An antibody Fv against a cyanobacterial EthD family reductase

The target is an EthD family reductase from an unclassified member of the Cyanobacteriota, and the sequence used may be one domain of the protein.

Target sequence: MTVSFFAIYKVPADKAVFDAHYFGTHRQLAQAIPGLLDYRINRVVASQMGESDLHMIVELVFESHSALKAAMASPQAKVAAQDVLKFGGEVVRFYVTEPASGPVI

Starting antibody Fv: VH: QVQLVQSGAEVKKPGSSVKVSCKASGDSFRNFAISWVRQAPGQGLEWMGGINLLLEDTNYAPKFQDTVTITADKSTNTVYMEMRSLRSEDTAVYYCASSNSIVSPAGGLTPWGQGTLVTVSS VL: QSALTQPASVSGSPGQSITISCTGTSSDLGDDNYVSWYQQHPGKAPKLMIFDNSNRASGVSNRFSGSKSGNTASLTISGLQVEDEADYYCSSDSSSTSIGVFGGGTKLTVL

Co-folded model of the target and the binder:
């Protein structure tokens, strides 16, 4: 059963500055986190009502809760977490998710 | 604007246990970790342990590993610290504090609770 | 026993600058460690001044600055004011163990 760590970013004050830092610096730091099975960066391009309040939805996939915990204890995760504060600390929220289970009707 | 409110002062006998609560209000769960720090009368600060609320992971200073348990009840936004086998030298003010670090309960601690005096005497 | 060593006391006159040191081993204060500094007035809870080695906490005067080099962290207070008289604690957290430690504290007297 895989586990996902999401970083969900609201629209920042300056999208271009945010994107330049994310793709120029942060992505490399996040990719270095050990135990990643997948790393998905999703730009929000449309929403139902006018302008979206979300800018970017990022998912880091891990093999298990134990793998996620080990990854978050790594030096690489601390470097990535510190870097988030430089470009996205005011707009980011974090979530841990599991694949939904149970009867599908 | 997170606030941490701790339970009231306690007087305990040696050998007993104490459970101190730390209730968060406001946007408490933007802060991902709660630490417990104690201060004996006239002494310095001592980090006891912490809980990462997002990862549901606890870490303890080696000195406290066998006597302290930190738990959380997310439905009431409350973290608990229980200390067993109390001795008179455990008399101290016990603080909870929120970490501003995503990954470490011992990161920059702000805000702090008001502190809970635990007195251990026979 | 405190893992981080601070001087027991320092003093300065109003308007001067002072520096408080915090030293440890490479495991406690090396490359994998992040340092915070706290101010504590008598009878009050500690207040975060500096985190992640050099970042000022919200609402903290720019008279306070932090740095880290090797296994030594430093808190510098410029333009000393009478209200700066307090106890100051360094702390570090390990990126690998998530365990924190505090220094023994430094009493700052403003004369």
């Amino acid at each position: 059963m895989t586990v996902s760590f999401f970083a969900i970013y609201k629209v920042p004050a300056d999208k271009a500055v945010f994107d330049a830092h994310y793709f120029g610096t942060h992505r490399q730091l996040a990719q270095a986190i050990p135990g990643l099975l997948d790393y998905r960066i999703n730009r929000v391009v449309a929403s139902q009502m006018g302008e979206s309040d979300l800018h970017m939805i990022v998912e880091l996939v891990f093999e298990s809760h134990s793998a996620l915990k080990a990854a978050m204890a790594s030096p690489q995760a601390k470097v990535a977490a510190q870097d988030v504060l430089k470009f996205g600390g005011e707009v980011v929220r974090f979530y841990v998710t599991e694949p939904a289970s149970g009867p599908v009707i | 604007q997170v606030q941490l409110v701790q339970s009231g002062a306690e007087v305990k006998k040696p050998g007993s246990s104490v459970k101190v609560s730390c209730k968060a209000s406001g946007d408490s769960f933007r802060n991902f970790a709660i630490s417990w720090v104690r201060q004996a009368p006239g002494q310095g600060l001592e980090w006891m342990g912490g809980i990462n609320l997002l990862l549901e992971d606890t870490n303890y200073a080696p000195k406290f590993q066998d006597t302290v348990t930190i738990t959380a009840d997310k439905s009431t936004n409350t973290v608990y610290m229980e200390m067993r086998s109390l001795r008179s030298e455990d008399t101290a003010v016990y603080y909870c504090a929120s970490s501003n670090s995503i990954v470490s309960p011992a990161g920059g601690l702000t805000p702090w609770g008001q502190g809970t005096l635990v007195t251990v005497s026979s | 026993q405190s893992a981080l060593t601070q001087p027991a006391s320092v003093s300065g006159s109003p308007g001067q600058s002072i520096t408080i040191s915090c030293t440890g081993t490479s495991s406690d204060l090396g490359d994998d460690n992040y340092v915070s500094w706290y101010q504590q007035h008598p009878g009050k809870a500690p207040k975060l001044m500096i985190f992640d080695n050099s970042n000022r906490a919200s609402g903290v005067s720019n008279r306070f600055s932090g740095s880290k080099s090797g296994n030594t962290a430093s808190l510098t207070i410029s333009g000393l004011q009478v209200e700066d008289e307090a106890d100051y604690y360094c702390s570090s957290d390990s990126s690998s163990t998530s365990i924190g430690v505090f220094g023994g504290g430094t009493k700052l007297t403003v004369l």

The site has a helical part, where target M72, A81 and L85 lie among the polar K69, K78 and Q82, and a strand part that includes target F5, K10 and V92 to V96. Numbering is sequential along each chain and follows no antibody scheme. All structures and effects described here come from computation, and none has been measured. Each mutant is made from the parent, meaning the best design so far, and is compared with it.

1. Heavy-chain L54D + light-chain S96G, in CDR-H2 and CDR-L3, gives a predicted loss. In the parent, heavy-chain L54 rests on target F5, F94, Y95 and V96, while light-chain S96 only grazes target A73. The mutant cannot be placed reliably on the target. A carboxylate is costly to bury in such a nonpolar patch and is the likelier cause, although the two swaps are not separated.

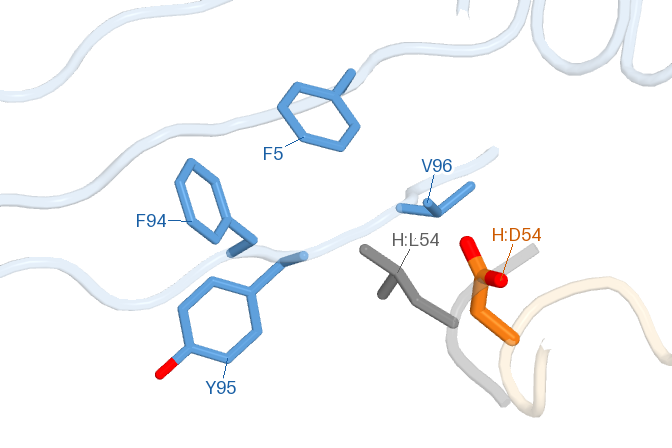
Heavy-chain L54D, laid onto the parent's pose beside target F5, F94, Y95 and V96, with the old side chain gray, the new one orange and target residues blue. The close-ups each come from a single predicted structure, whose polar contacts are dashed; only those that persist from model to model count as bonds in the text.

2. With heavy-chain L55D, in CDR-H2, computed binding goes down. The leucine lies against target L68 and M72, and the aspartate mutant has no dependable pose. Aspartate is probably too short and too strongly hydrated to suit these two hydrophobic partners.

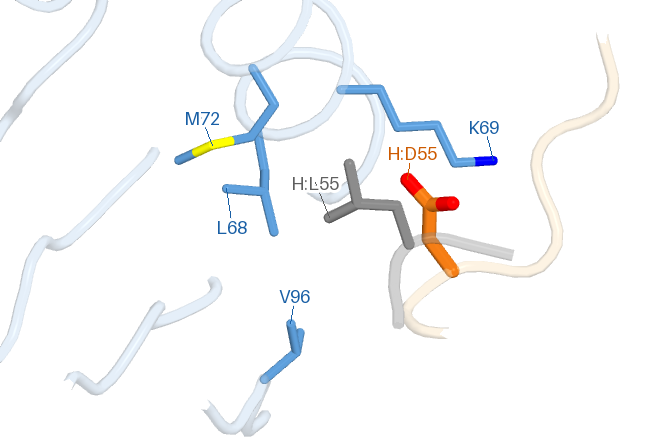
Heavy-chain L55D, laid onto the parent's pose beside target L68, K69, M72 and V96.

3. Heavy-chain S104A + light-chain S95D, in CDR-H3 and CDR-L3, is predicted to be tolerated, with no real change, and is not kept. In the parent, heavy-chain S104 brushes target K78 and light-chain S95 sits against it. Neither replacement holds a steady contact, so the new aspartate finds no lasting salt bridge to the lysine. The two serine contacts appear to be worth little.

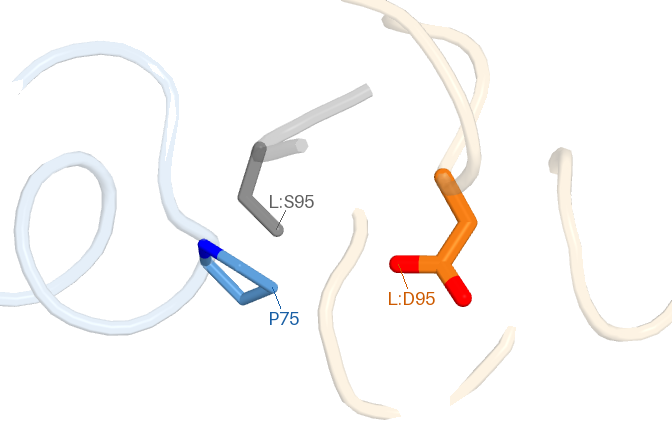
Light-chain S95D near target P75, with the parent laid onto the mutant's pose.

4. Heavy-chain S104L, in CDR-H3, brings a large predicted gain and becomes the parent. Where serine hardly reaches target K78, leucine packs against both K78 and Q82, whose polar tips sit on stretches of hydrocarbon. Other contacts appear too: heavy-chain S101 hydrogen-bonds to target Q82, light-chain D32 makes a backbone hydrogen bond to target K78, and light-chain F51 meets target L85. The larger side chain seems to help seat the antibody along this helix.

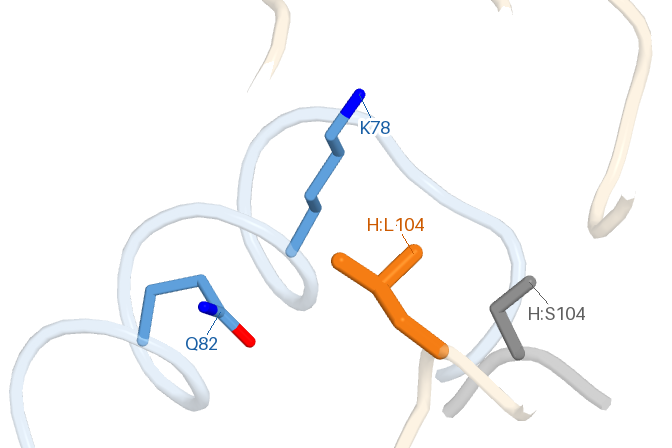
Heavy-chain S104L with target K78 and Q82.

5. For heavy-chain V103T + light-chain S98Y, in CDR-H3 and CDR-L3, the predicted effect is strongly negative. The valine nestles among target M72, K78 and A81, whereas threonine only skims them and A77. The tyrosine, replacing a serine with no steady contact, lies on target A73 and S74 and hydrogen-bonds to the A73 backbone. Meanwhile the hydrogen bonds from heavy-chain S101 and light-chain D32 are lost. A loosened CDR-H3 may outweigh the new contacts, but either swap could be responsible.

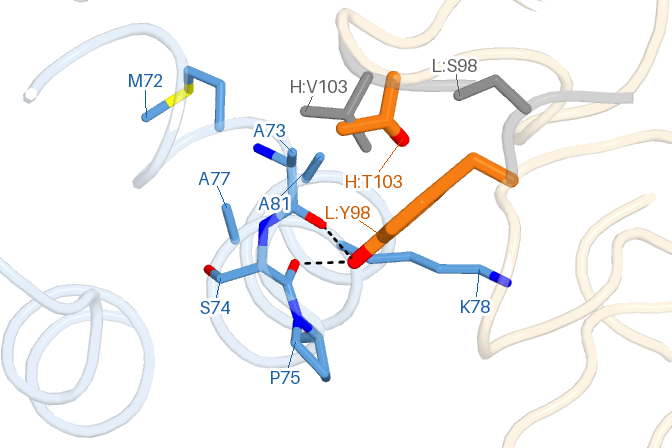
Heavy-chain V103T + light-chain S98Y with target M72, A73, S74, P75, A77, K78 and A81.

6. Heavy-chain P105L + light-chain S98Y makes the modelled interaction weaker. Neither proline nor leucine at this CDR-H3 position has a steady partner on the target. The tyrosine touches target A73, and heavy-chain R30 gains a hydrogen bond to the backbone of target G89. These added contacts do not explain the loss, though removing a proline could make the loop less rigid.

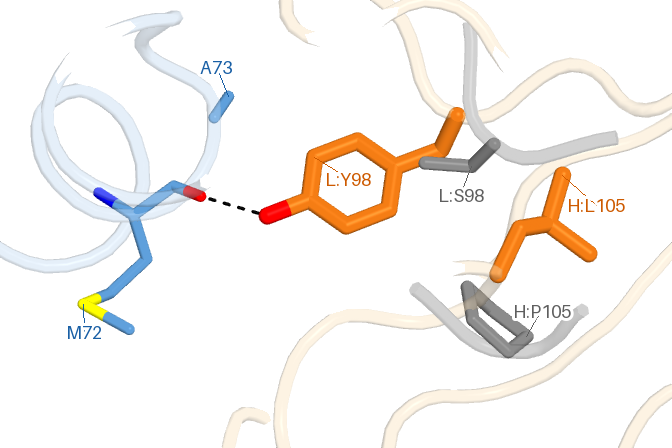
Heavy-chain P105L + light-chain S98Y with target M72 and A73.

7. Heavy-chain I102T, in CDR-H3, is predicted to be very damaging. Both side chains contact target F94, but threonine brings a hydroxyl to a spot where isoleucine offers only hydrocarbon. The hydrogen bonds from heavy-chain S101 to target Q82 and from light-chain D32 to target K78 disappear, and a new salt bridge between light-chain D52 and target K86 does not compensate. Polarity beside the aromatic ring plausibly unsettles the loop.

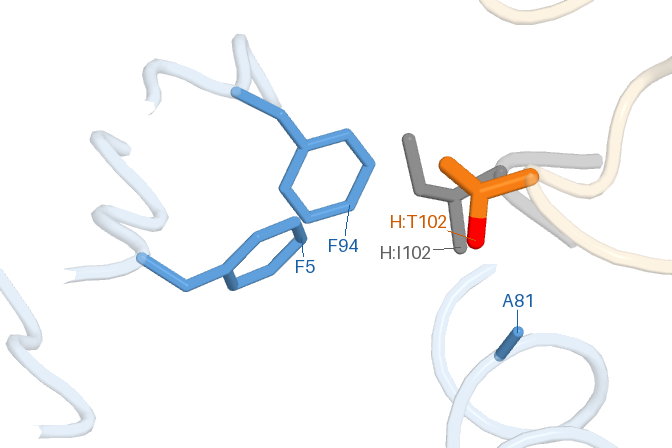
Heavy-chain I102T with target F5, A81 and F94.

8. With heavy-chain N100L + I102V, both in CDR-H3, computed binding goes up, and this mutant becomes the parent. Leucine takes over the asparagine's contact with target L85, a closer chemical match. Valine stays on target F94, with much the shape of threonine but no hydroxyl. Heavy-chain F29 gains contact with target V91 and V92, while light-chain D93 loses its salt bridge to target K78. Nonpolar pairing is a reasonable explanation, but neither swap can be credited alone.

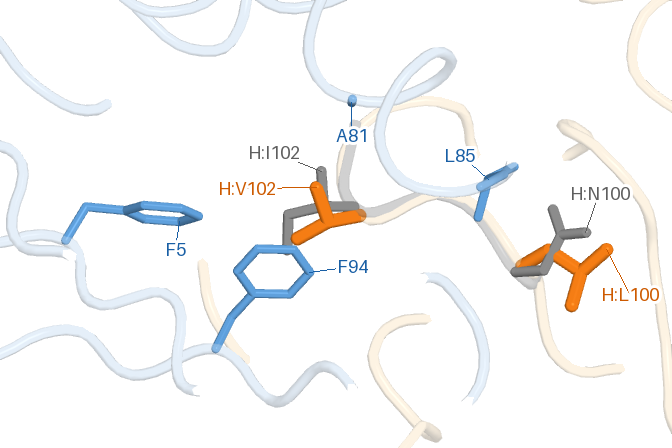
Heavy-chain N100L + I102V with target F5, A81, L85 and F94.

9. Heavy-chain P105L + light-chain S98Y, now made in the new parent, gives a large predicted loss. The leucine again finds no steady partner, and the tyrosine settles on target A73 and hydrogen-bonds to its backbone. Heavy-chain L55 picks up target L68 and the light-chain D93 salt bridge returns, but heavy-chain S101 and L104 both let go of target Q82. This suggests that CDR-H3 shifts to a less favorable position.

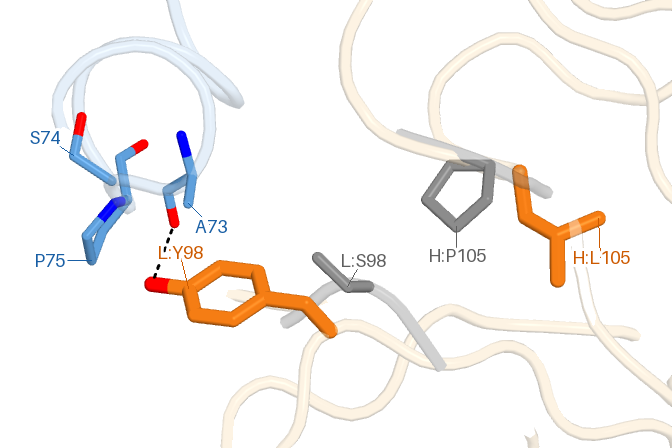
Heavy-chain P105L + light-chain S98Y near target A73, S74 and P75, with the parent laid onto the mutant's pose.

10. Heavy-chain P105L alone has a negative predicted effect. The position has no steady target contact before or after, yet its heavy-chain neighbors suffer: S101 loses target Q82, V103 loses target M72 and L104 loses target K78. Gains elsewhere, including heavy-chain A106 against target Q82, do not make up for this. Proline probably holds the loop in a shape that presents those neighbors. The loss is smaller than in mutant 9, which implies that light-chain S98Y adds a cost there despite its contacts.

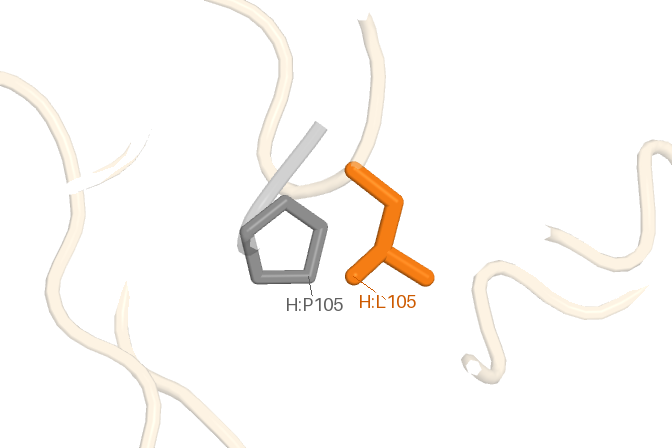
Heavy-chain P105L, with no target residue near enough to be drawn.

11. With heavy-chain N52Y, in CDR-H2, the modelled interaction gets much weaker. Asparagine makes no steady contact with the target, and tyrosine only just reaches target F5. Heavy-chain D57 even gains a salt bridge to target K69, so the contacts leave the result unexplained. One possibility is that the bulky ring crowds the loop carrying heavy-chain L54 and L55.

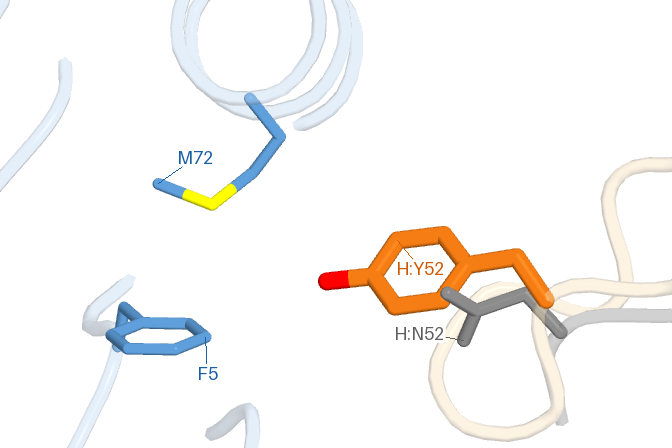
Heavy-chain N52Y with target F5 and M72.

12. Heavy-chain F29S + P105L, in CDR-H1 and CDR-H3, is predicted to be damaging. The phenylalanine spreads over target K10, V91, V92 and R93, whereas serine offers just a hydrogen bond to R93. Heavy-chain R30 also moves against that arginine, bringing like charges together. The new leucine has no steady contact, and heavy-chain S101, V103 and L104 lose the same partners as in mutant 10. The proline swap could therefore account for the result by itself.

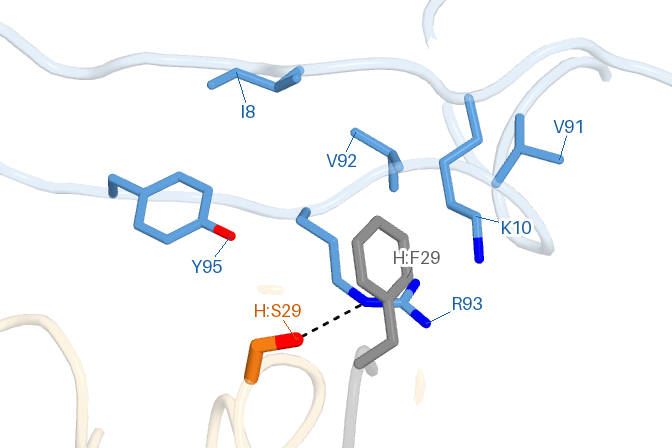
Heavy-chain F29S with target I8, K10, V91, V92, R93 and Y95.

13. Heavy-chain L104Y + light-chain D52G, in CDR-H3 and CDR-L2, leaves computed binding about level, and the parent stays. Tyrosine does not keep the leucine's contacts with target K78 and Q82. Glycine barely reaches target Q82, to which the aspartate is hydrogen-bonded in the parent, and heavy-chain S101 loses its bond to Q82 as well. Heavy-chain V103 trades target M72 for A77, while heavy-chain A106 and L55 gain target K78 and L68, respectively. This repacking may offset the losses.

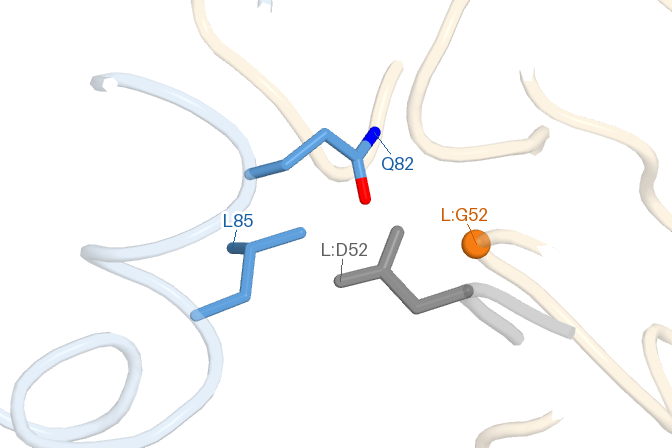
Light-chain D52G with target Q82 and L85.

14. Heavy-chain L104I has an essentially neutral predicted effect and is not carried forward. Isoleucine covers target K78 and Q82 as leucine does, and heavy-chain L55 adds a contact with target L68. With size and hydrophobicity preserved, the branching of the side chain seems to matter little here.

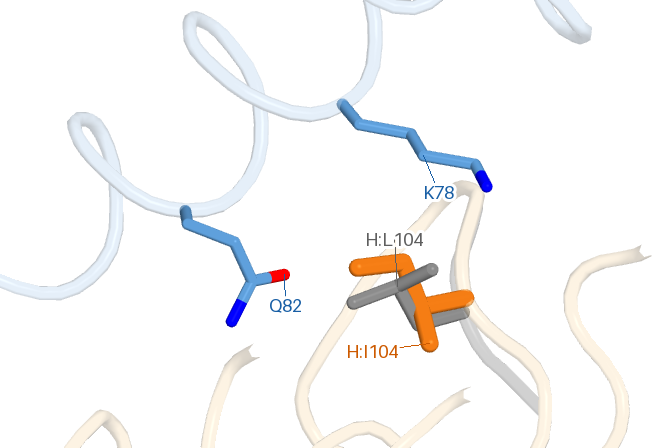
Heavy-chain L104I with target K78 and Q82.

15. With heavy-chain A106G, in CDR-H3, computed binding goes down sharply. Neither residue steadily touches the target, so the contacts offer no explanation. Glycine allows many more backbone conformations than alanine, and losing the methyl group may leave the loop less well organized or less well supported within the antibody.

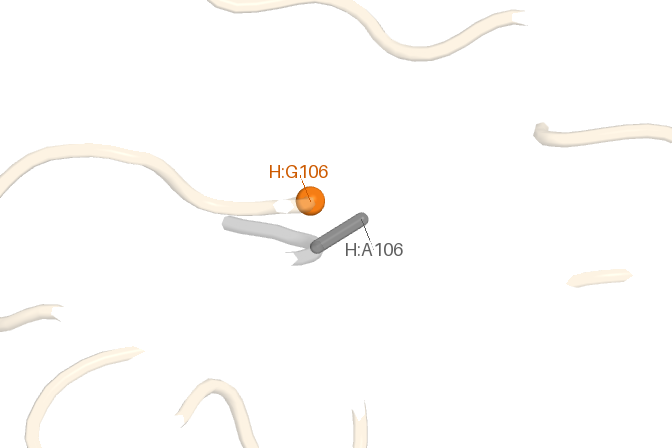
Heavy-chain A106G, with no target residue near enough to be drawn.

16. Heavy-chain F29S + light-chain N33S, in CDR-H1 and CDR-L1, is predicted to be tolerated, without gain, so the parent is retained. Heavy-chain S29 again exchanges broad packing for a hydrogen bond to target R93, with heavy-chain R30 drawing close to that arginine. The light-chain swap removes only a glancing contact with target K78. Unless the swaps offset each other, the phenylalanine is dispensable, which supports the proline swap as the cause of the loss in mutant 12.

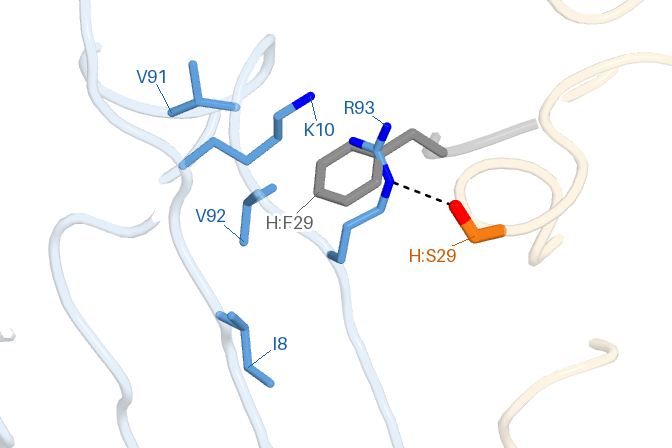
Heavy-chain F29S with target I8, K10, V91, V92 and R93.

17. Heavy-chain V103T on its own produces a predicted loss. Threonine keeps the valine's contacts with target M72, K78 and A81 and adds A77. Since the two side chains are nearly the same shape, the likely cost is a hydroxyl taken out of water and placed in mostly nonpolar surroundings. The same cost may contribute in mutant 5, although that has a different parent.

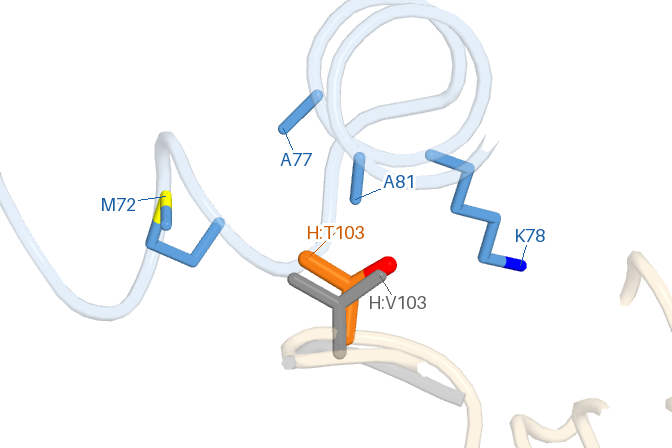
Heavy-chain V103T with target M72, A77, K78 and A81.

18. Heavy-chain L104S, which restores the starting residue, makes the modelled interaction weaker. Packing against target K78 and Q82 vanishes, along with the hydrogen bond from heavy-chain S101 to Q82. Light-chain D93 regains its salt bridge to target K78 and heavy-chain L55 reaches target L68, but these do not repair the loss. The reversal agrees with mutant 4 in suggesting that this position needs bulk.

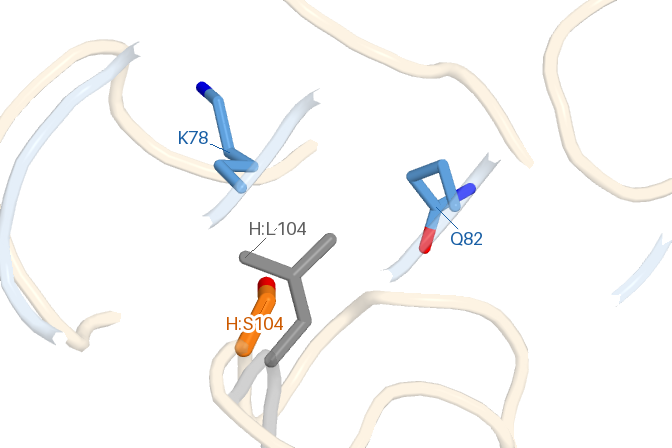
Heavy-chain L104S with target K78 and Q82.

The best design overall is mutant 8, which carries heavy-chain N100L + I102V + S104L and an unchanged light chain. It shows a large predicted gain over the start, and its interface is modelled with moderate confidence.

Final sequence: VH: QVQLVQSGAEVKKPGSSVKVSCKASGDSFRNFAISWVRQAPGQGLEWMGGINLLLEDTNYAPKFQDTVTITADKSTNTVYMEMRSLRSEDTAVYYCASSLSVVLPAGGLTPWGQGTLVTVSS VL: QSALTQPASVSGSPGQSITISCTGTSSDLGDDNYVSWYQQHPGKAPKLMIFDNSNRASGVSNRFSGSKSGNTASLTISGLQVEDEADYYCSSDSSSTSIGVFGGGTKLTVL

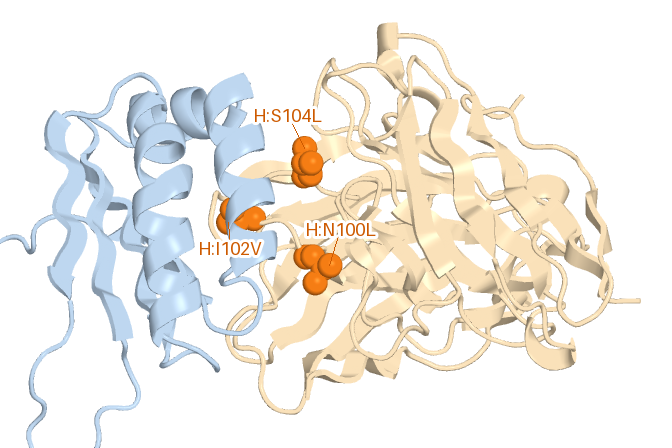
The whole final complex, with the target pale blue, the antibody pale orange and the side chains that differ from the start shown as orange spheres.

The predictions favor a binder that meets this target with nonpolar side chains on two heavy-chain loops. In CDR-H2, L54 covers the strand patch around target F5 and F94, and L55 meets target M72. In CDR-H3, the favored set is leucine at 100 against target L85, valine or isoleucine at 102 against target F94, and valine at 103 against target M72, K78 and A81. Heavy-chain 104 calls for bulk: leucine and isoleucine serve about equally against target K78 and Q82, and tyrosine is tolerated alongside light-chain D52G. Hydrogen bonds to target Q82 and the packing of heavy-chain F29 accompany this core but appear replaceable.

The predictions disfavor aspartate in place of the CDR-H2 leucines, threonine at heavy-chain 102 or 103, serine at heavy-chain 104 and probably tyrosine at light-chain 98. They also favor keeping heavy-chain N52, P105 and A106, which have no steady target contact but may shape the loops that do. An extra salt bridge or hydrogen bond elsewhere does not rescue computed binding in the mutants that make the core polar or replace these supporting residues.